Q: What is the target, and where does the binder sit on it?

A: It is a protein with a fluoroacetyl-CoA-specific thioesterase-like domain. The binder, a nanobody, lies across several strands and the adjoining loops. Every structure and outcome here comes from a prediction model, and real binding may differ.

Q: The target sequence is: MKDALKPGLAYEFRYQVPLERTVPHLLPESEEFQQMPKVLASGFMVGLIEWACIQAIKPFLDWPREQTVGIGFQLSHSAPTPPGHTVTIRVELSQVEGRKLTFMVQAADESELISQGVHERFIIDADRFRIKAASKAR

The starting nanobody, numbered sequentially rather than by an antibody scheme, is: QVQLQESGGGLVQAGGSLRLSCAASGSISGVYAMTWYRQAPGKQREWVATMDKRGKTVYASSVEGRFTLSRDNAKNTVYLQMNSLKPEDTAVYYCNLWSPRGDYWGQGTQVTVSS

Structure prediction before any mutation:
Amino acid sequence: MKDALKPGLAYEFRYQVPLERTVPHLLPESEEFQQMPKVLASGFMVGLIEWACIQAIKPFLDWPREQTVGIGFQLSHSAPTPPGHTVTIRVELSQVEGRKLTFMVQAADESELISQGVHERFIIDADRFRIKAASKAR
Amino acid sequence: QVQLQESGGGLVQAGGSLRLSCAASGSISGVYAMTWYRQAPGKQREWVATMDKRGKTVYASSVEGRFTLSRDNAKNTVYLQMNSLKPEDTAVYYCNLWSPRGDYWGQGTQVTVSS
């Protein structure tokens, strides 16, 4: 990782929510989810927050050899967002502890704040991580 | 370009109260959120409370029931009323404004709660 990866790094990410990112699509095999309201699913919102953090730090990594994986979340999801509406996500790198990165995050849709909290990511070598993950399948 | 000025910090005994103010140099209508954070020496910056553009408030569990956000739109100011203060509330308190134009921070105001 580059020396310029320091606390205070901020990034804004925007995403128009498609129907396919609503609750019925989160786990298509789930009969329960298929019957639930068509609003942005919390699981997909978490994915968007991960993506925002990944985009924020990518210029400071030797991508794709250096990547990050999510290792922690403490996030609220306090309001529904209909499909077709835009979510705006703000992330700020608040701490760097070796390869551990801590982000403060907020998300809003066109009407209101919908999420805030903390997200942690860990810098990895992609090839070593893949090998480590494959060793569990033995 | 929005400037933020926090005020109202100081030294107070445990169990006491303070009211922090965050005054913005321009309109706060249309912002996504106004947020208070705090940072004690040697600790990570911690979220305290947020008010969105509709006036909806949310609080960290450590302060819920003791701290209250309010605003005065005519003065472009958000207030943090802090009651039943504890030594663990000692920190520099920062105001943040998040808007479509950007993300702005004040310089912070010190709150010290003596036991």

Taking that as the baseline, is predicted binding preserved, improved or reduced by Y32H+N96Y?

A: Greatly reduced. The binder's Y32, in CDR1, rests against the target's T88 and A108, while N96, in CDR3, only grazes the target's R90. The variant has no reliable placement. A smaller ring at 32 or crowding at 96 could be responsible.

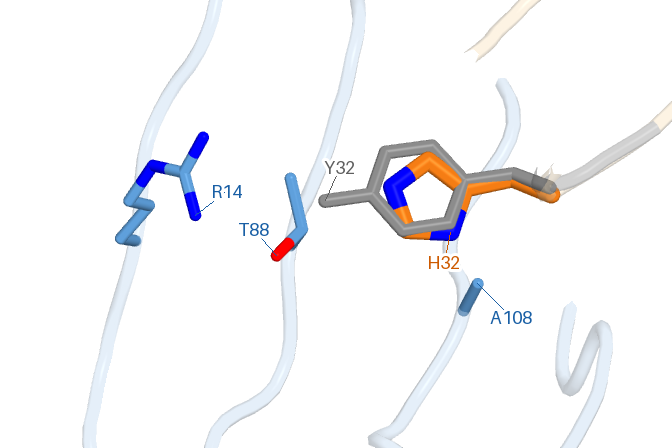
Y32H near the target's R14, T88 and A108, with the old side chain gray, the new one orange and target residues blue. In every panel, a dashed line is a polar contact in that particular model; the discussion ignores those that don't recur across predictions.

Q: Does W98T+D103I improve modelled binding?

A: No, it makes it much worse. In CDR3, W98 hydrogen-bonds to the target's E12 and covers T88 to R90 and Q106 to A108, while D103 forms a salt bridge with the target's R90. Threonine cannot span that surface and isoleucine cannot pair with a charge, so either swap may explain why no convincing pose emerges.

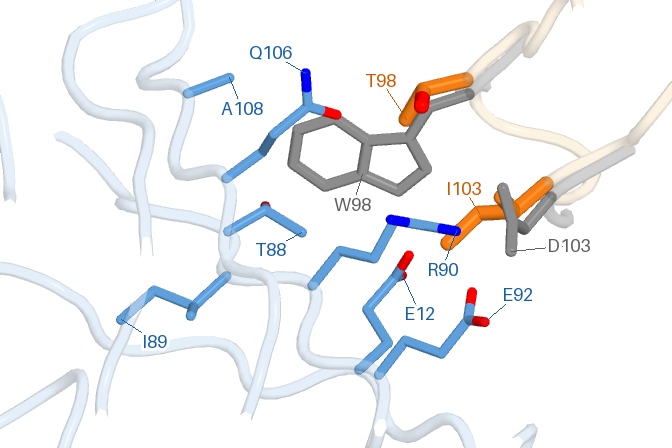
W98T+D103I overlaid on the baseline pose, near the target's E12, T88, R90 and Q106.

Q: Tell me plainly whether D52R+R54F is expected to help or harm binding.

A: It harms it badly. These CDR2 residues face the target's E112, D52 with a like charge and R54 with a salt bridge. The swaps remove the possible repulsion but also that bridge, and add bulk at 52. The model cannot place the variant with confidence.

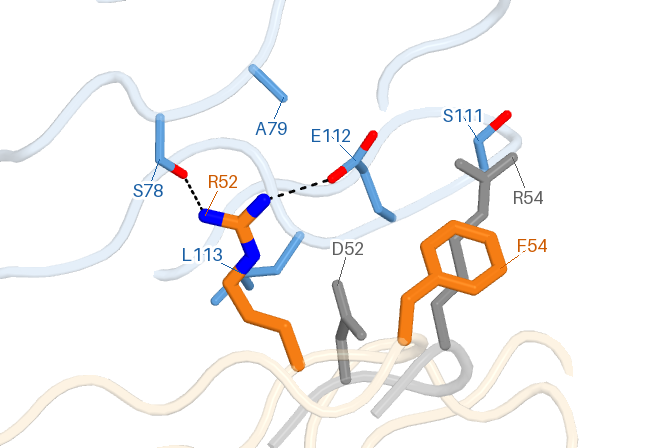
D52R+R54F near the target's S111, E112 and L113.

Q: Going by the predictions, would I regret ordering R101S+D103N?

A: No, predicted binding improves, and this becomes the baseline. CDR3 position 101 makes no lasting contact either way. D103 pairs with the target's R90 but sits near its acidic E92, whereas neutral N103 hydrogen-bonds to both. The framework's W105 also gains a hydrogen bond to E92 and contact with the target's M104, while the binder's R45 loses its bridge to E92. Relief of repulsion is plausible, though the swaps are not separated.

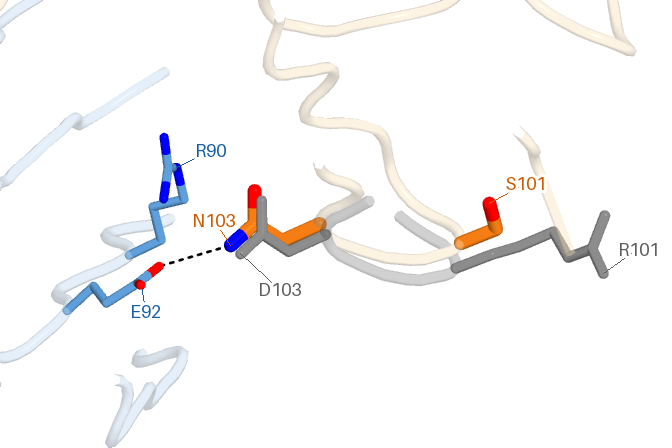
R101S+D103N with the target's R90 and E92.

Q: What is the predicted impact of A33Y+W98R on binding strength?

A: It falls sharply. A33, in CDR1, lightly brushes the target's Q106 and L113, where tyrosine may not fit. Arginine at 98 replaces the broad ring with a positive charge near the target's R90. No dependable pose remains, and either swap could be the cause.

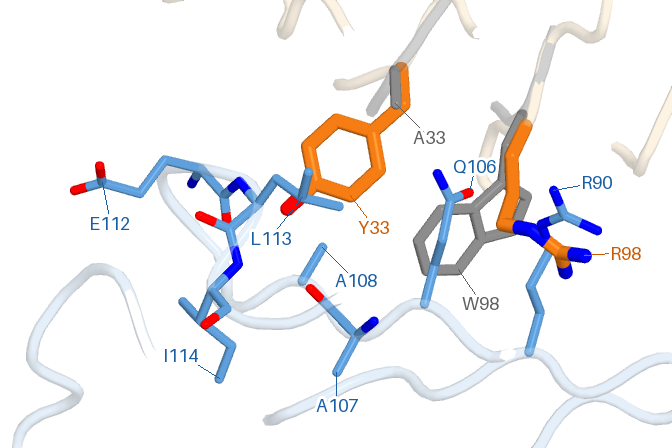
A33Y+W98R overlaid on the baseline pose, near the target's R90, Q106, A108 and L113.

Q: Does the T50Q+K53H variant represent a predicted improvement?

A: No, a large regression. In CDR2, T50 hydrogen-bonds to the target's Q116 and K53 leans on its S111. Longer glutamine might overshoot its partner, and histidine lacks lysine's flexible reach, but the variant's placement is too uncertain to tell.

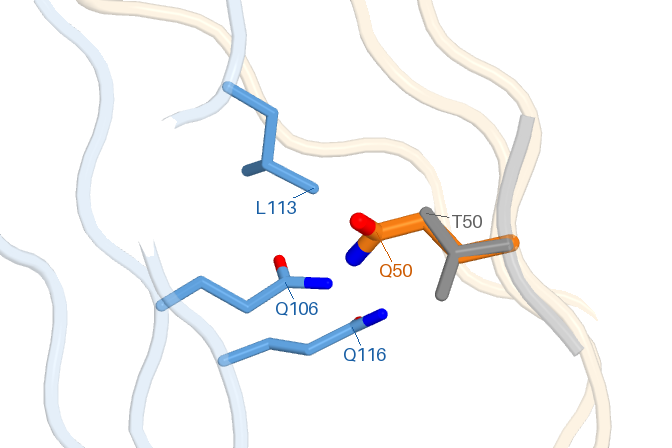
T50Q overlaid on the baseline pose, near the target's Q106, L113 and Q116.

Q: Is computed binding preserved, improved or reduced by N96W+N103D?

A: Heavily reduced. In this baseline both CDR3 asparagines hydrogen-bond to the target's R90. The swaps put a bulky ring at 96 and return an acid near the target's E92. Either could upset this polar patch, and the binder finds no trustworthy position.

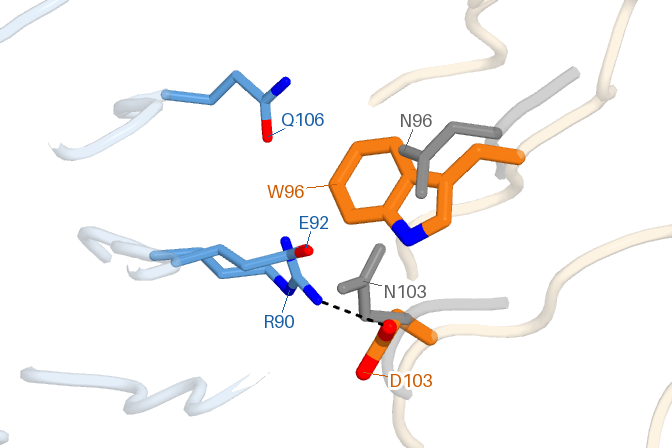
N96W+N103D near the target's R90, E92 and Q106.

Q: Does R54N+N103G improve predicted binding?

A: No, it makes it worse. In CDR2, N54 trades the salt bridge with the target's E112 for a hydrogen bond to the S111 backbone. G103, lacking a side chain, gives up the bonds to R90 and E92. The framework's Y37 and Q44 also lose hydrogen bonds to the target's R90 and Q95. These losses probably outweigh the gains, including T50 settling against the target's L113.

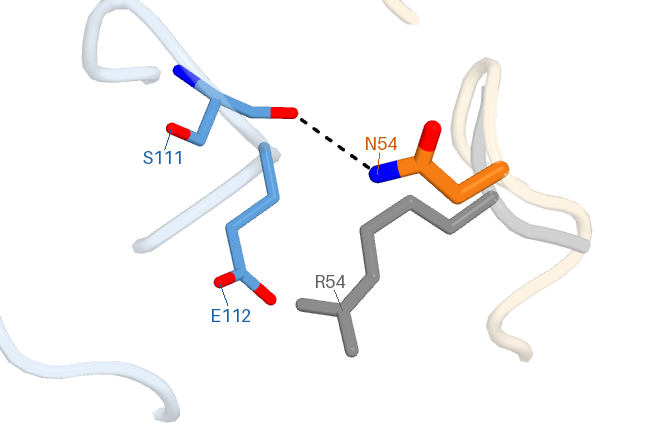
R54N beside the target's S111 and E112.

Q: In the model, does N103E help or harm binding?

A: It harms it severely. The hydrogen bonds from this CDR3 position to the target's R90 and E92 give way to an unresolved pose. Glutamate could pair with R90, but its extra length and its charge near E92 probably suit the spot poorly.

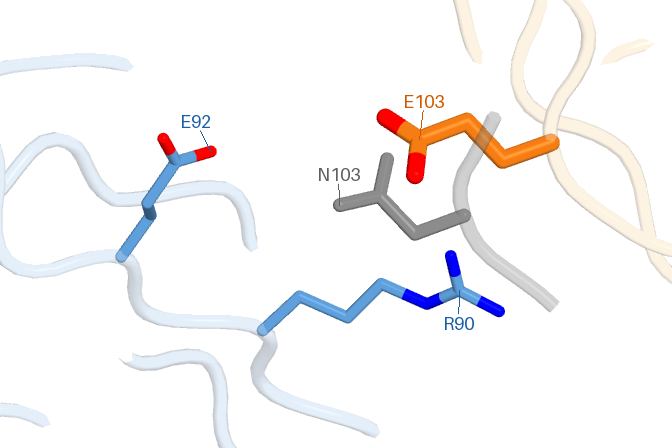
N103E beside the target's R90 and E92.

Q: Is V58F something I'd regret ordering, on predicted binding?

A: No, it is expected to bind better, and it becomes the baseline. V58, at the end of CDR2, scarcely reaches the target's Q116. The larger phenylalanine lies against the target's S78 and L113, and covering that nonpolar leucine likely helps.

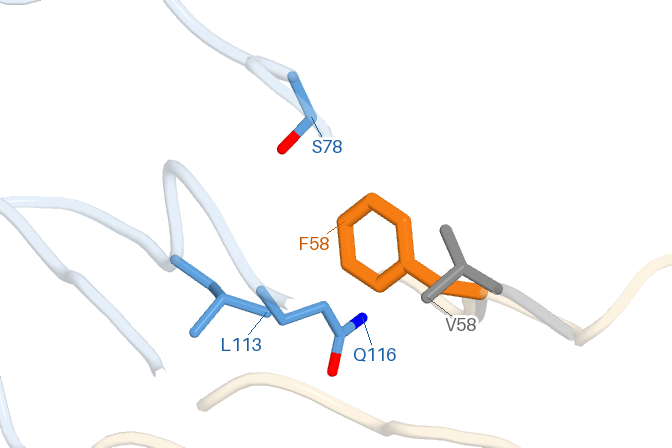
V58F near the target's S78, L113 and Q116.

Q: How does R54I+N103D affect modelled binding strength?

A: It decreases. The binder adopts a different pose, with I54 in CDR2 leaving the target's E112 and just skimming S76 and S78. D103 forms a salt bridge with the target's R90 but drops the bond to E92. With the whole binder repositioned, neither swap can take the blame alone.

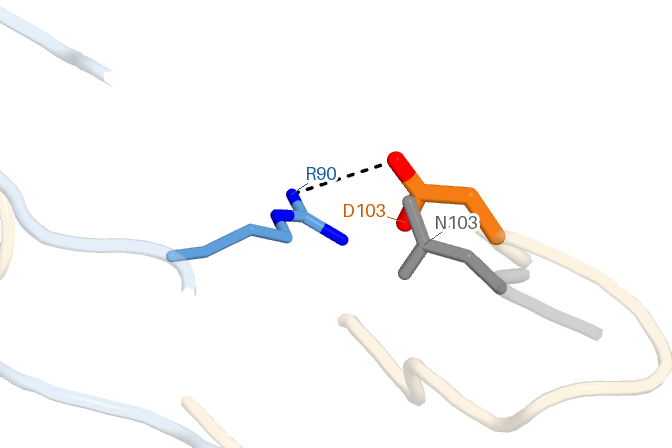
N103D with the target's R90, the old binder overlaid on the new pose.

Q: Is the N96W variant an improvement in the predictions?

A: No, a major regression. In CDR3, W96 exchanges the hydrogen bond to the target's R90 for one to E92 and presses on M104 and Q106. The binder shifts: Y37 and Q39 gain contacts, but Y32 leaves the target's T88 and Q44 leaves Q95. The ring seems too large for the existing fit, which may also apply to the earlier tyrosine.

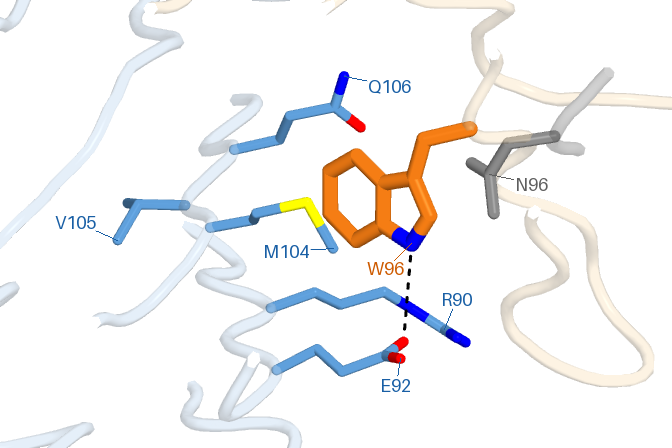
N96W among the target's R90, E92, M104 and Q106.

Q: Is predicted binding preserved, improved or reduced following R54I+F58A?

A: Improved, making this the baseline. In CDR2, I54 stays against the target's E112 without a salt bridge, and A58 gives up the ring's contacts with S78 and L113. Meanwhile, the binder's K56 gains a bridge to E112 and a hydrogen bond to the L113 backbone, and W98 reaches L113. Neighbors appear to take over the lost roles, though neither swap can be credited separately.

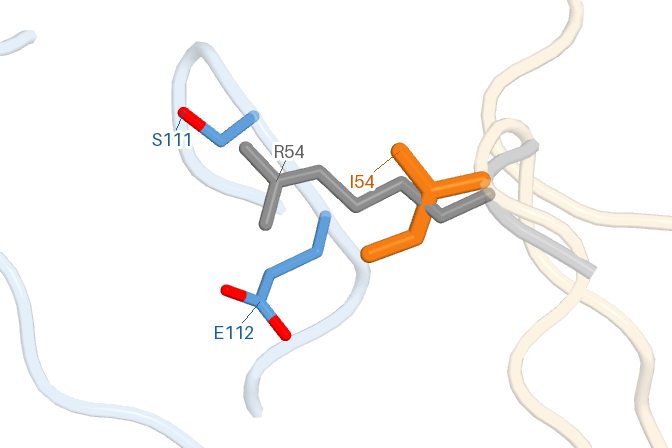
R54I beside the target's S111 and E112.

Q: Does Y32E+T35G improve computed binding?

A: No, it makes it far worse. In CDR1, glutamate replaces the ring lying on the target's T88 and A108, and glycine removes the hydroxyl that bonds to Q106. Both losses could matter, and the model settles on no credible pose.

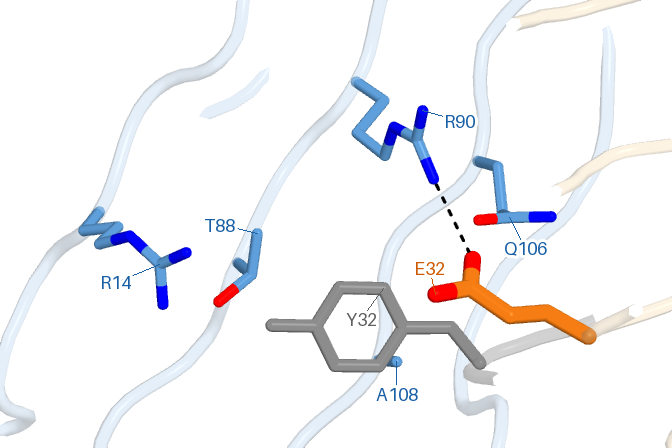
Y32E near the target's R14, T88 and A108.

Q: Plainly, is D52K predicted to help or harm binding?

A: It harms it greatly. D52, in CDR2, sits near the target's like-charged E112, but it also touches L113 and hydrogen-bonds to its backbone. Lysine leaves the pose uncertain despite its complementary charge. As perhaps with arginine earlier, a long basic side chain seems unable to replace that close fit.

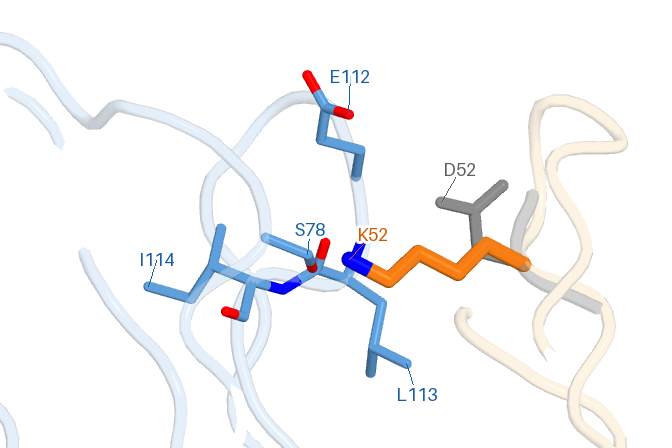
D52K overlaid on the baseline pose, near the target's E112 and L113.

Q: Would the predictions make me regret ordering T35S?

A: Not really; predicted binding is about the same, and the baseline stays. Serine keeps the hydroxyl at this CDR1 position and its hydrogen bond to the target's Q106. The binder's W47 and T50 lose their bonds to the target's Q116, with little apparent cost.

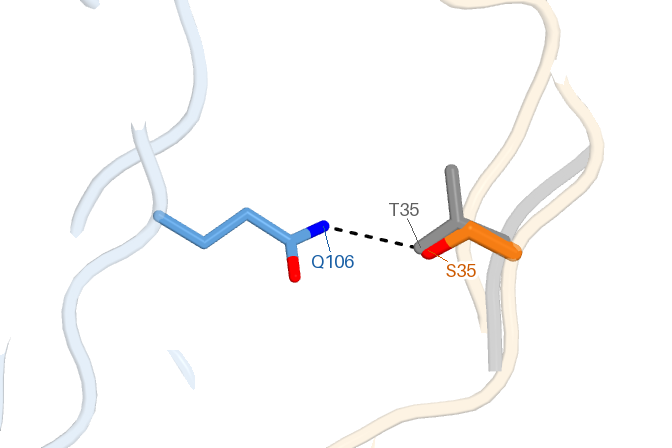
T35S beside the target's Q106.

Q: Which design comes out best overall?

A: The one carrying R54I+V58A+R101S+D103N. It has a confidently modelled interface and is predicted to bind far better than the start.

Its sequence is: QVQLQESGGGLVQAGGSLRLSCAASGSISGVYAMTWYRQAPGKQREWVATMDKIGKTAYASSVEGRFTLSRDNAKNTVYLQMNSLKPEDTAVYYCNLWSPSGNYWGQGTQVTVSS

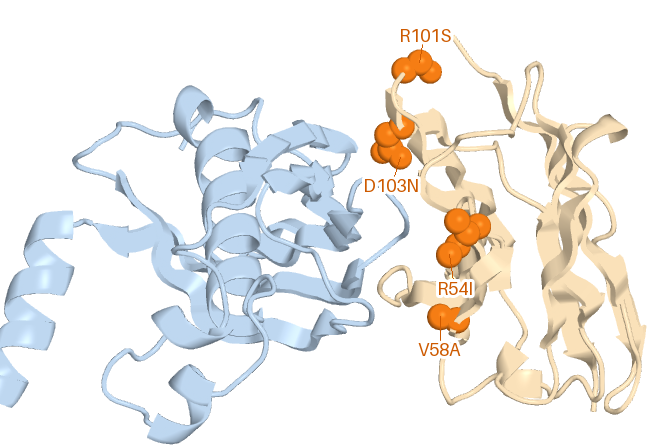
The final complex, with the target pale blue, the binder pale orange and side chains that differ from the start as orange spheres.

Q: What does this target want from a binder?

A: The predictions favor aromatic cover on the strands, with W98 across the target's T88 to R90 and Q106 to A108, and Y32 beside it, although both are only ever swapped alongside other residues. They favor small neutral amides at binder positions 96 and 103 for the R90 and E92 patch, and accept threonine or serine at 35, facing Q106.

At the target's E110 to L113 loop, the favored arrangement has D52, K53 and K56 bonding to the backbone and K56 pairing with E112. Positions 54 and 58 depend on context: phenylalanine at 58 is favored over valine, yet alanine with I54 does better still. The binder's Y37, Q44, W47, T50 and W105 complete the interface against the target's R90, E92, Q95, M104 and Q116.

The predictions disfavor bulky rings at 96, acids at 103 and long basic side chains at 52, so an opposite charge nearby is not reason enough for a swap.